Client: Here is the target, bacterial large ribosomal subunit protein bL21: MFAIIETGGKQYRVEEGLELKVDLLKIEAGEKLDIDSVLLVDKDGDTKIGAPFIEGAKVECEVLGHSRGKKVVVFHKLPKKDARKTQGHRQDYTSIKVKSITA

And here is the starting nanobody: DVQLVESGGGLVQPGGSLRLSCAASGFTSGSLFEGWFRQAPGKEREFIGAINLERGSPFYAISEKGRFTISRDNSKNTLYLQMNSLRPEDTAVYYCAKLEPVDTENGEYYFYWGQGTLVTVSS

Structure prediction before any mutation:
Amino acid sequence: MFAIIETGGKQYRVEEGLELKVDLLKIEAGEKLDIDSVLLVDKDGDTKIGAPFIEGAKVECEVLGHSRGKKVVVFHKLPKKDARKTQGHRQDYTSIKVKSITA
Amino acid sequence: DVQLVESGGGLVQPGGSLRLSCAASGFTSGSLFEGWFRQAPGKEREFIGAINLERGSPFYAISEKGRFTISRDNSKNTLYLQMNSLRPEDTAVYYCAKLEPVDTENGEYYFYWGQGTLVTVSS
Repeated sequence: MFAIIETGGKQYRVEEGLELKVDLLKIEAGEKLDIDSVLLVDKDGDTKIGAPFIEGAKVECEVLGHSRGKKVVVFHKLPKKDARKTQGHRQDYTSIKVKSITA
Repeated sequence: DVQLVESGGGLVQPGGSLRLSCAASGFTSGSLFEGWFRQAPGKEREFIGAINLERGSPFYAISEKGRFTISRDNSKNTLYLQMNSLRPEDTAVYYCAKLEPVDTENGEYYFYWGQGTLVTVSS
């Protein structure tokens, strides 16, 4: 059984017990997170698809923590001239564990 | 660039038939679902049916009761909606959609939507 959820403007394939990183959410570690923006649920071949969201569907998660991704250094070309002035960019993530999928 | 283009809409009389096409470009072979939706004026978007590409069989919203048939031409990467016994309440903008993997390592997928094709059922 899996679901497609939407959070932070992105969509993810999830299943019970999965731990995944999503874009940063303002929810403390250890808190519950209920995602009701569920686009699709497949249960052993029995597929429900929302238009765009399935009414009454929910994915319950636990927030595990927050992290920063790798520092991304953007080079427009080989660093022959201006490499010392590159700007680092960081992506912030929230790790969540999927506890249950209700559809 | 990922693009879905619906075609085949138009004016049809009650009881008539119409076949819609959805041409897809820029997609990979990894699609999970392909399907059809519609939105009547002043109404919420409604699911019609889809194909689960892992299983290869179509499934439909209960309300469609065998009037609509979804099929796919894999050689043309084209999804079809055959609509029979059309009624005035079938008047809507019809959209195709595909669920496509974006970043499978991070579990990211995305529903892509076409721009729609208008179907008008009127005498």

Where do they meet?

Consultant: Mainly on the target's strands. The binder's CDR3 runs along target Gln11 to Arg13, making backbone hydrogen bonds. Binder leucines and phenylalanines cover a largely hydrophobic surface of target Phe2, Ile4, Leu39, Leu40, Thr47, Ile49 and Ala51. Numbering is sequential along each chain, not by an antibody scheme. All the structures and outcomes here are computed predictions, unverified by measurement.

Client: What is the expected outcome of E108M with Y109W, in CDR3?

Consultant: Probably improved binding. Binder Met108 trades glutamate's salt bridge to target Lys10 for packing against it, and still touches Tyr12. Binder Trp109 keeps the backbone bond to target Gln11 and the contact with Arg13, but leaves Ile4. Neither edit can be credited alone. This mutant becomes the template, the design that further edits build on.

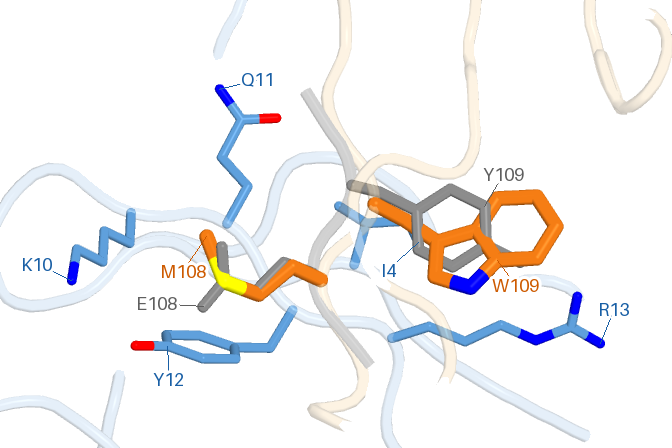
Y109W and E108M near target Ile4 and Lys10 to Arg13, with old side chains gray, new ones orange and target residues blue. These views use one predicted model apiece and draw its polar contacts as dashes; the description keeps to bonds found in a majority of the models.

Client: Do R55T, F59Y, W109S and F111T together raise, lower or preserve binding?

Consultant: They lower predicted binding sharply, leaving no reliable placement on the target. In the template, binder Phe59 covers target Thr47 and Ile49, Trp109 lies against target Arg13, and Phe111 covers target Leu39 and Leu40. Small polar residues at 109 and 111 plausibly remove too much packing surface.

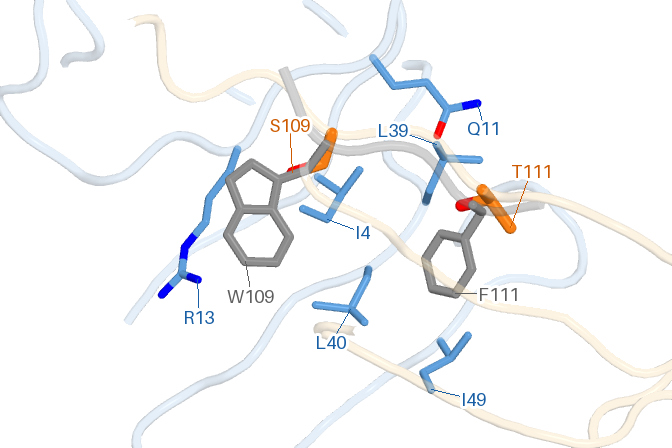
F111T and W109S laid onto the template's pose, near target Ile4, Gln11, Arg13, Leu39 and Leu40.

Client: Is the F33W, R55S mutant a gain, a loss or neutral?

Consultant: A large predicted loss. Binder Phe33, in CDR1, fits among target Phe2, Leu40, Asp42 and Thr47, while Arg55, in CDR2, only grazes target Asp44 and Gly45. Tryptophan may be too bulky, but the mutant's position is too uncertain to tell.

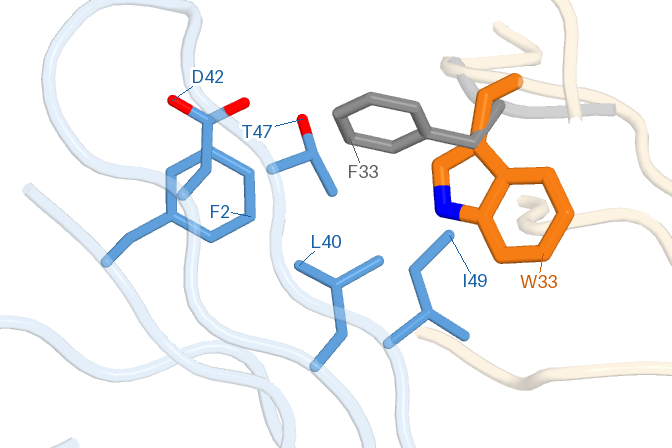
F33W among target Phe2, Leu40, Asp42, Thr47 and Ile49.

Client: What's the verdict on F33L, R55N, F59L and Y110A?

Consultant: Unfavourable, with much weaker binding expected and no settled pose. The binder gives up rings at 33 and 59, which both meet target Thr47, and at 110, which rests on target Lys10 and Gln11. Leucine and alanine may not replace those broad, flat surfaces.

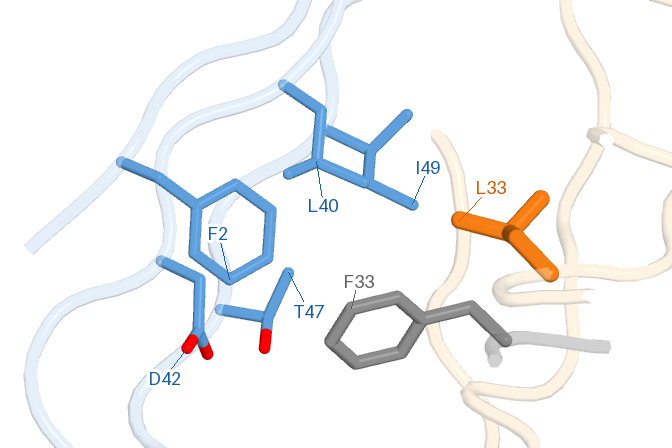
F33L beside target Phe2, Leu40, Asp42, Thr47 and Ile49.

Client: Would a mutant with F33Q, N52K, R55N and W109L bind any differently from the template?

Consultant: Yes, far more weakly in the prediction, and it docks nowhere convincingly. Binder Asn52 and Arg55 have little contact to lose. Likelier causes are a polar residue at 33, facing target Phe2 and Leu40, and the loss of tryptophan against target Arg13.

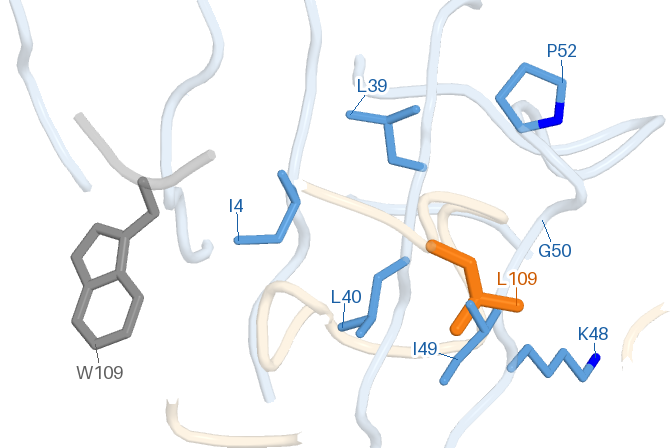
W109L laid onto the template's pose, with target Ile4, Leu39, Leu40 and Ile49.

Client: What should I expect from G107N alone?

Consultant: Probably improved binding. Glycine and asparagine at this CDR3 position make the same backbone hydrogen bond with target Arg13, so the contacts don't explain the predicted gain. Asparagine may make the loop less floppy. Asn107 joins the template.

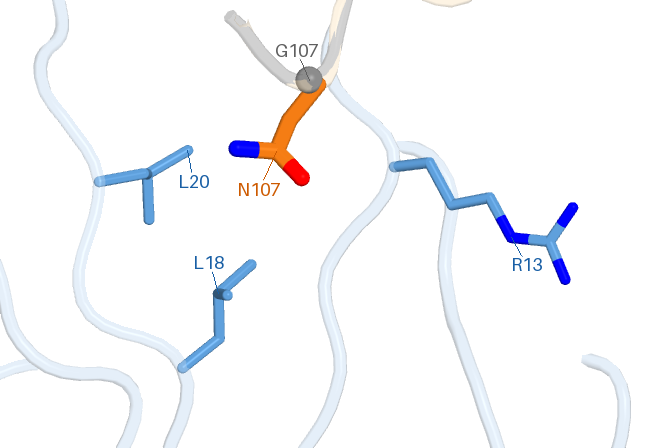
G107N near target Arg13, Leu18 and Leu20.

Client: Do L99N, M108E, W109Y and Y110K raise, lower or preserve binding?

Consultant: They lower modelled binding greatly. Binder Asn99 only brushes target Ile4, where leucine packs. Binder Glu108 loses target Tyr12, and Lys110 gives up tyrosine's packing on target Lys10 and Gln11, while Tyr109 keeps tryptophan's contacts. Thinner CDR3 packing seems to outweigh a salt bridge gained between binder Glu54 and target Arg13.

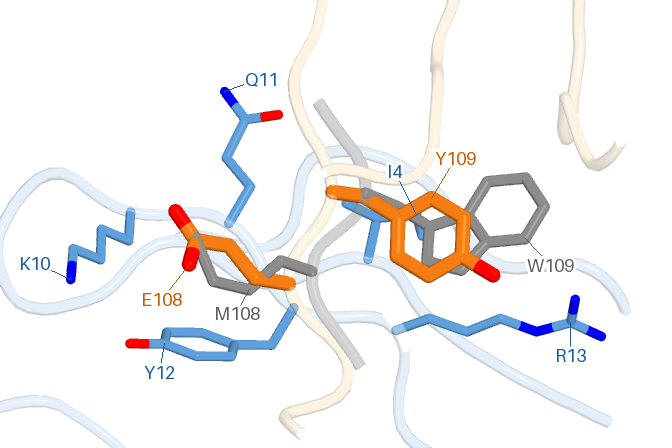
W109Y and M108E near target Ile4 and Lys10 to Arg13.

Client: Gain, loss or neutral for G30S with Y110P?

Consultant: A large computed loss. Binder position 30 has no lasting contact either way. Pro110 hardly reaches target Gln11, and binder Arg45 comes off target Ala51. Besides removing tyrosine's packing, proline may distort the backbone between binder residues 109 and 111, which both hydrogen-bond to Gln11.

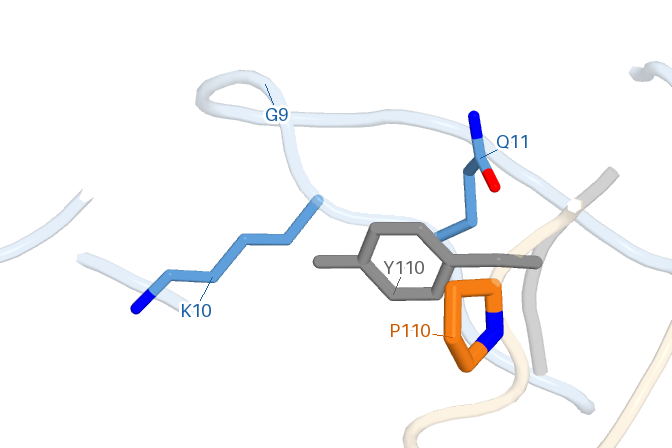
Y110P beside target Gly9, Lys10 and Gln11.

Client: What's the verdict on S29D, E54R, M108Q and Y110K?

Consultant: Favourable: predicted binding improves, though the contacts don't show why. Binder positions 29 and 54 have no steady partner before or after. Gln108 keeps target Tyr12 but leaves Lys10, and binder Lys110 only skims target Gln11, so tyrosine's packing there appears dispensable. All four edits enter the template.

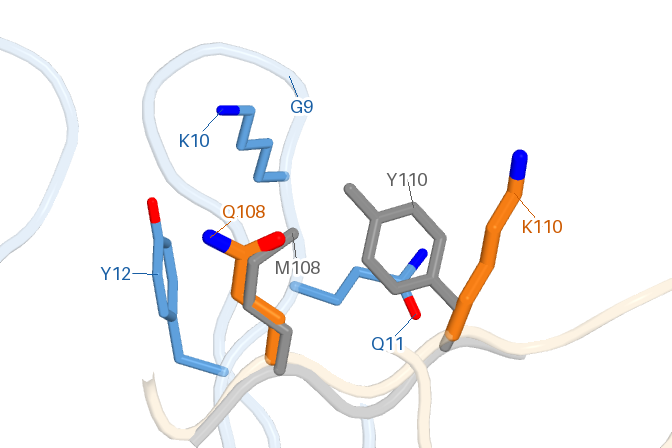
M108Q and Y110K along target Gly9 to Tyr12.

Client: Would L32D with A50V change how it binds?

Consultant: Yes, it is expected to bind far more weakly. Binder Asp32 loses leucine's contact with target Phe2. Binder Val50 reaches target Thr47 and Ile49 better than alanine, but may crowd its neighbours: Phe33 shifts from target Thr47 toward Phe2 and Asp42, Phe37 loses target Ala51, and Phe59 loses target Ile49.

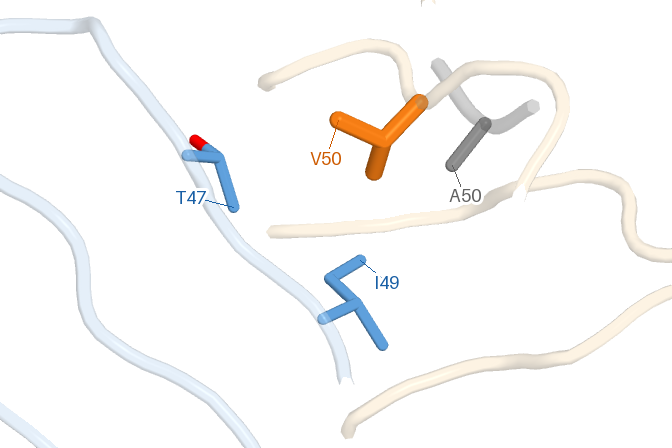
A50V beside target Thr47 and Ile49.

Client: What is the expected outcome of F33Y, F59W, Q108L and K110P?

Consultant: Probably much diminished binding, with no dependable pose. Larger rings at binder 33 and 59 could crowd target Thr47, and proline could again strain CDR3. Leucine also replaces the glutamine resting on target Tyr12, and these effects can't be separated.

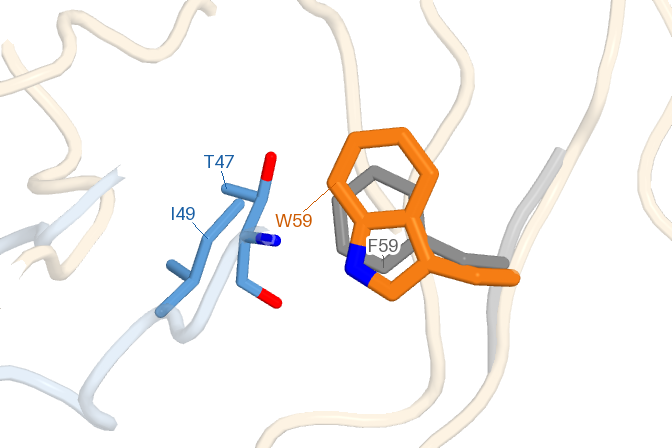
F59W laid onto the template's pose, near target Thr47 and Ile49.

Client: Does N107I raise, lower or preserve binding?

Consultant: It lowers predicted binding steeply. In this template, both residues bond to the backbone of target Arg13 and touch Leu20, but with isoleucine, binder Phe111 loses target Leu40. A side chain branched so near the backbone may disfavour a loop shape open to glycine and asparagine.

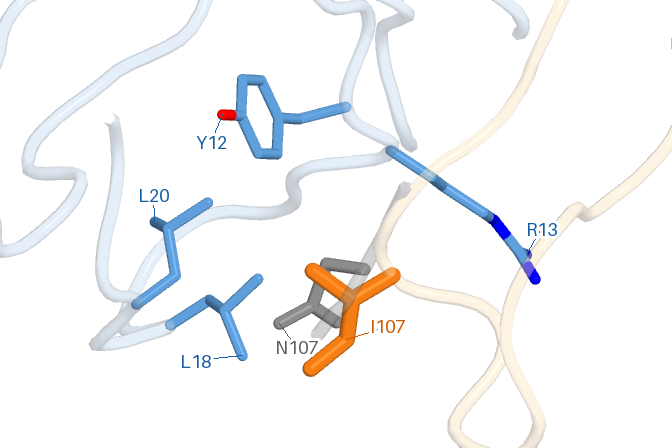
N107I near target Tyr12, Arg13, Leu18 and Leu20.

Client: How would you label L32I with F111W: gain, loss or neutral?

Consultant: A predicted loss. Binder Ile32 only grazes target Phe2, where leucine sits firmly. Binder Trp111 keeps the bond to target Gln11 and the contact with Leu39, but swaps Leu40 for Ile49. Both edits stay hydrophobic, which suggests that shape matters too.

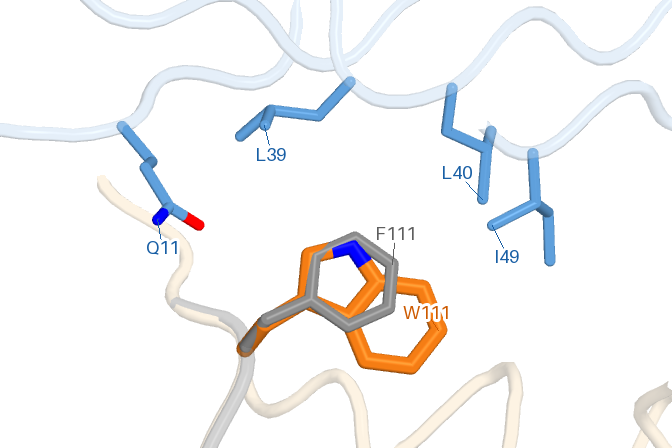
F111W among target Gln11, Leu39, Leu40 and Ile49.

Client: And the verdict on Q108N?

Consultant: Unfavourable, with weaker computed binding. The shorter amide hydrogen-bonds to the backbone of target Gln11 instead of lying against Tyr12, and binder Trp109 loses the contact it has with target Ile4 in this template. The new bond apparently doesn't repay the lost packing.

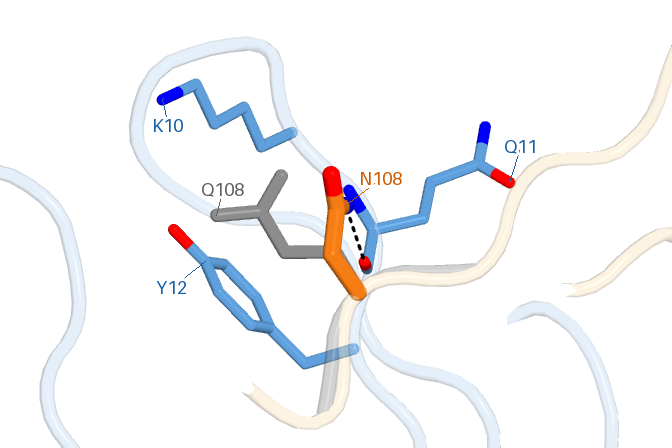
Q108N beside target Lys10, Gln11 and Tyr12.

Client: Would R55S with L99N bind any differently?

Consultant: Yes, much more weakly, as modelled. Binder position 55 loses only a glancing touch on target Gly45. Binder Asn99 scarcely reaches target Ile4, and Trp109 leaves it too, although Phe111 picks it up. Losing leucine's nonpolar cover of Ile4 is the likelier cause, but L99N isn't isolated.

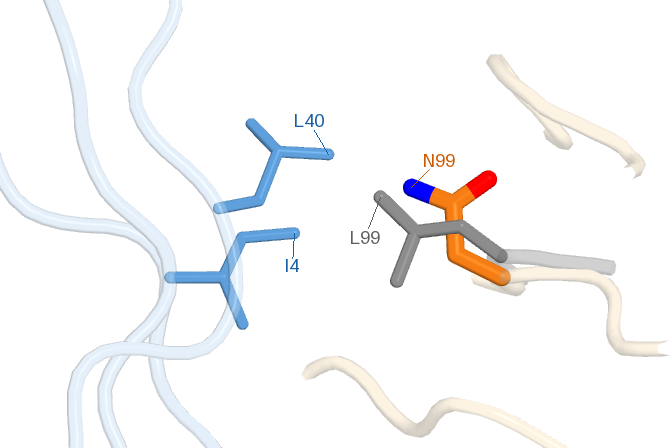
L99N near target Ile4 and Leu40.

Client: What outcome is expected for F111H?

Consultant: Probably greatly diminished binding. This edit alone leaves the binder without a credible pose. Phenylalanine lies on target Leu39 and Leu40 while its backbone bonds to Gln11, and histidine's smaller, polar ring presumably suits those leucines poorly.

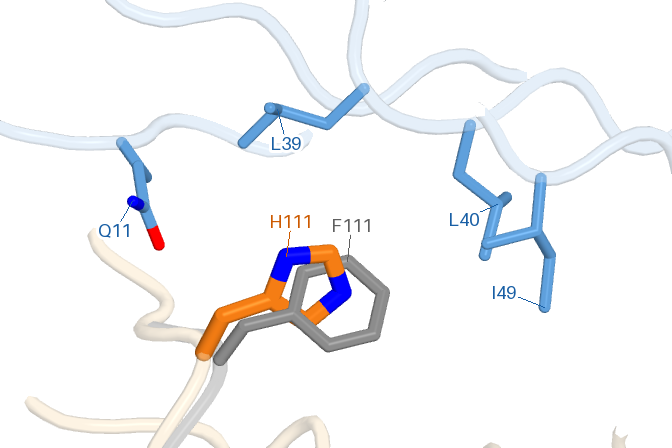
F111H among target Gln11, Leu39, Leu40 and Ile49.

Client: Does F33Y with W109V raise, lower or preserve binding?

Consultant: Lowers it, by prediction. Binder Tyr33 keeps target Leu40 and Thr47, adds Phe2, and hydrogen-bonds to Asp42 and Thr47, while binder Arg55 gains a salt bridge to Asp42. Binder Val109 holds target Ile4 and its backbone bond but packs against Gln11 and Tyr12 instead of Arg13, and binder Phe111 loses target Leu40. The polar gains seem not to offset the altered CDR3 packing.

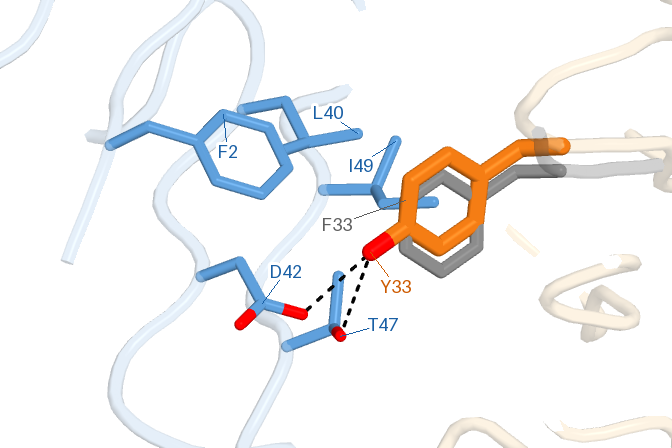
F33Y among target Phe2, Leu40, Asp42, Thr47 and Ile49.

Client: Is L32D by itself a gain, a loss or neutral?

Consultant: A large predicted loss. Aspartate forms a salt bridge with target Arg13 but abandons Phe2, so the hydrophobic contact appears to be worth more. This edit could also account for the earlier loss alongside A50V.

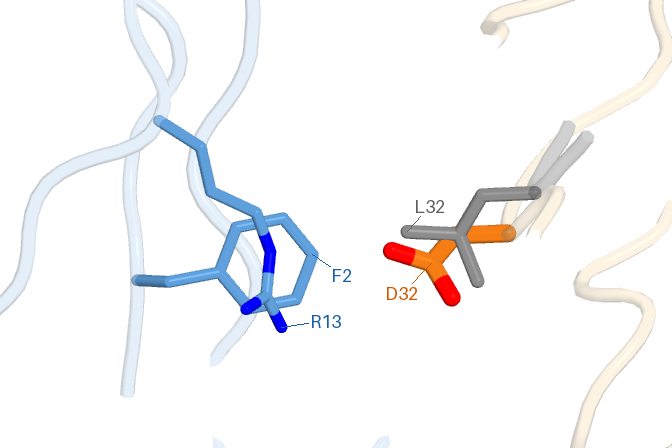
L32D near target Phe2 and Arg13.

Client: Which design comes out best overall?

Consultant: The template carrying S29D, E54R, G107N, E108Q, Y109W and Y110K relative to the start. It is predicted to bind far better than the starting nanobody, with a confidently modelled interface. Its sequence is: DVQLVESGGGLVQPGGSLRLSCAASGFTDGSLFEGWFRQAPGKEREFIGAINLRRGSPFYAISEKGRFTISRDNSKNTLYLQMNSLRPEDTAVYYCAKLEPVDTENNQWKFYWGQGTLVTVSS

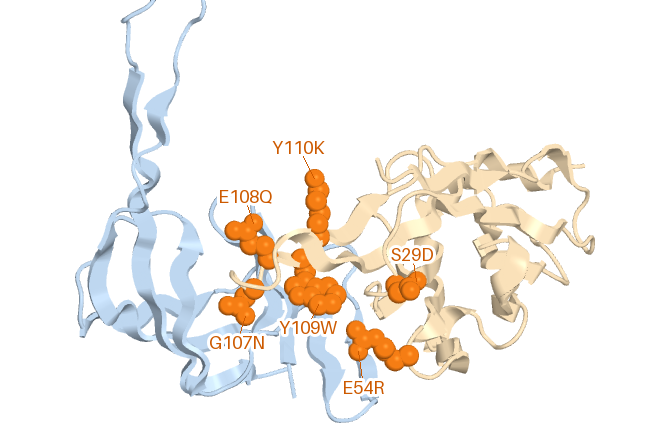
The final complex, with the target pale blue, the binder pale orange and side chains that differ from the start as orange spheres.

Client: So what does this target want from a binder?

Consultant: The predictions favour a CDR3 whose backbone bonds to target Gln11 and Arg13 through positions 107, 109 and 111, with close-fitting hydrophobic side chains alongside. Naming the binder residue first, that means Leu32 on Phe2, Leu99 on Ile4, and Phe111 on Leu39 and Leu40. Binder Phe33, Phe37, Phe47 and Phe59 cover the patch formed by target Leu40, Thr47, Ile49 and Ala51.

They also favour asparagine at binder 107 and a side chain at 108 long enough to rest on target Tyr12. Tryptophan at 109 and lysine at 110 belong to the best design, though neither is tested alone.

They disfavour aspartate at 32, histidine at 111 and isoleucine at 107. Less certainly, since these edits come in combinations, they argue against asparagine at 99, proline at 110 and resizing the rings at 33, 59 or 111. A new salt bridge or hydrogen bond generally looks a poor trade here for lost hydrophobic packing.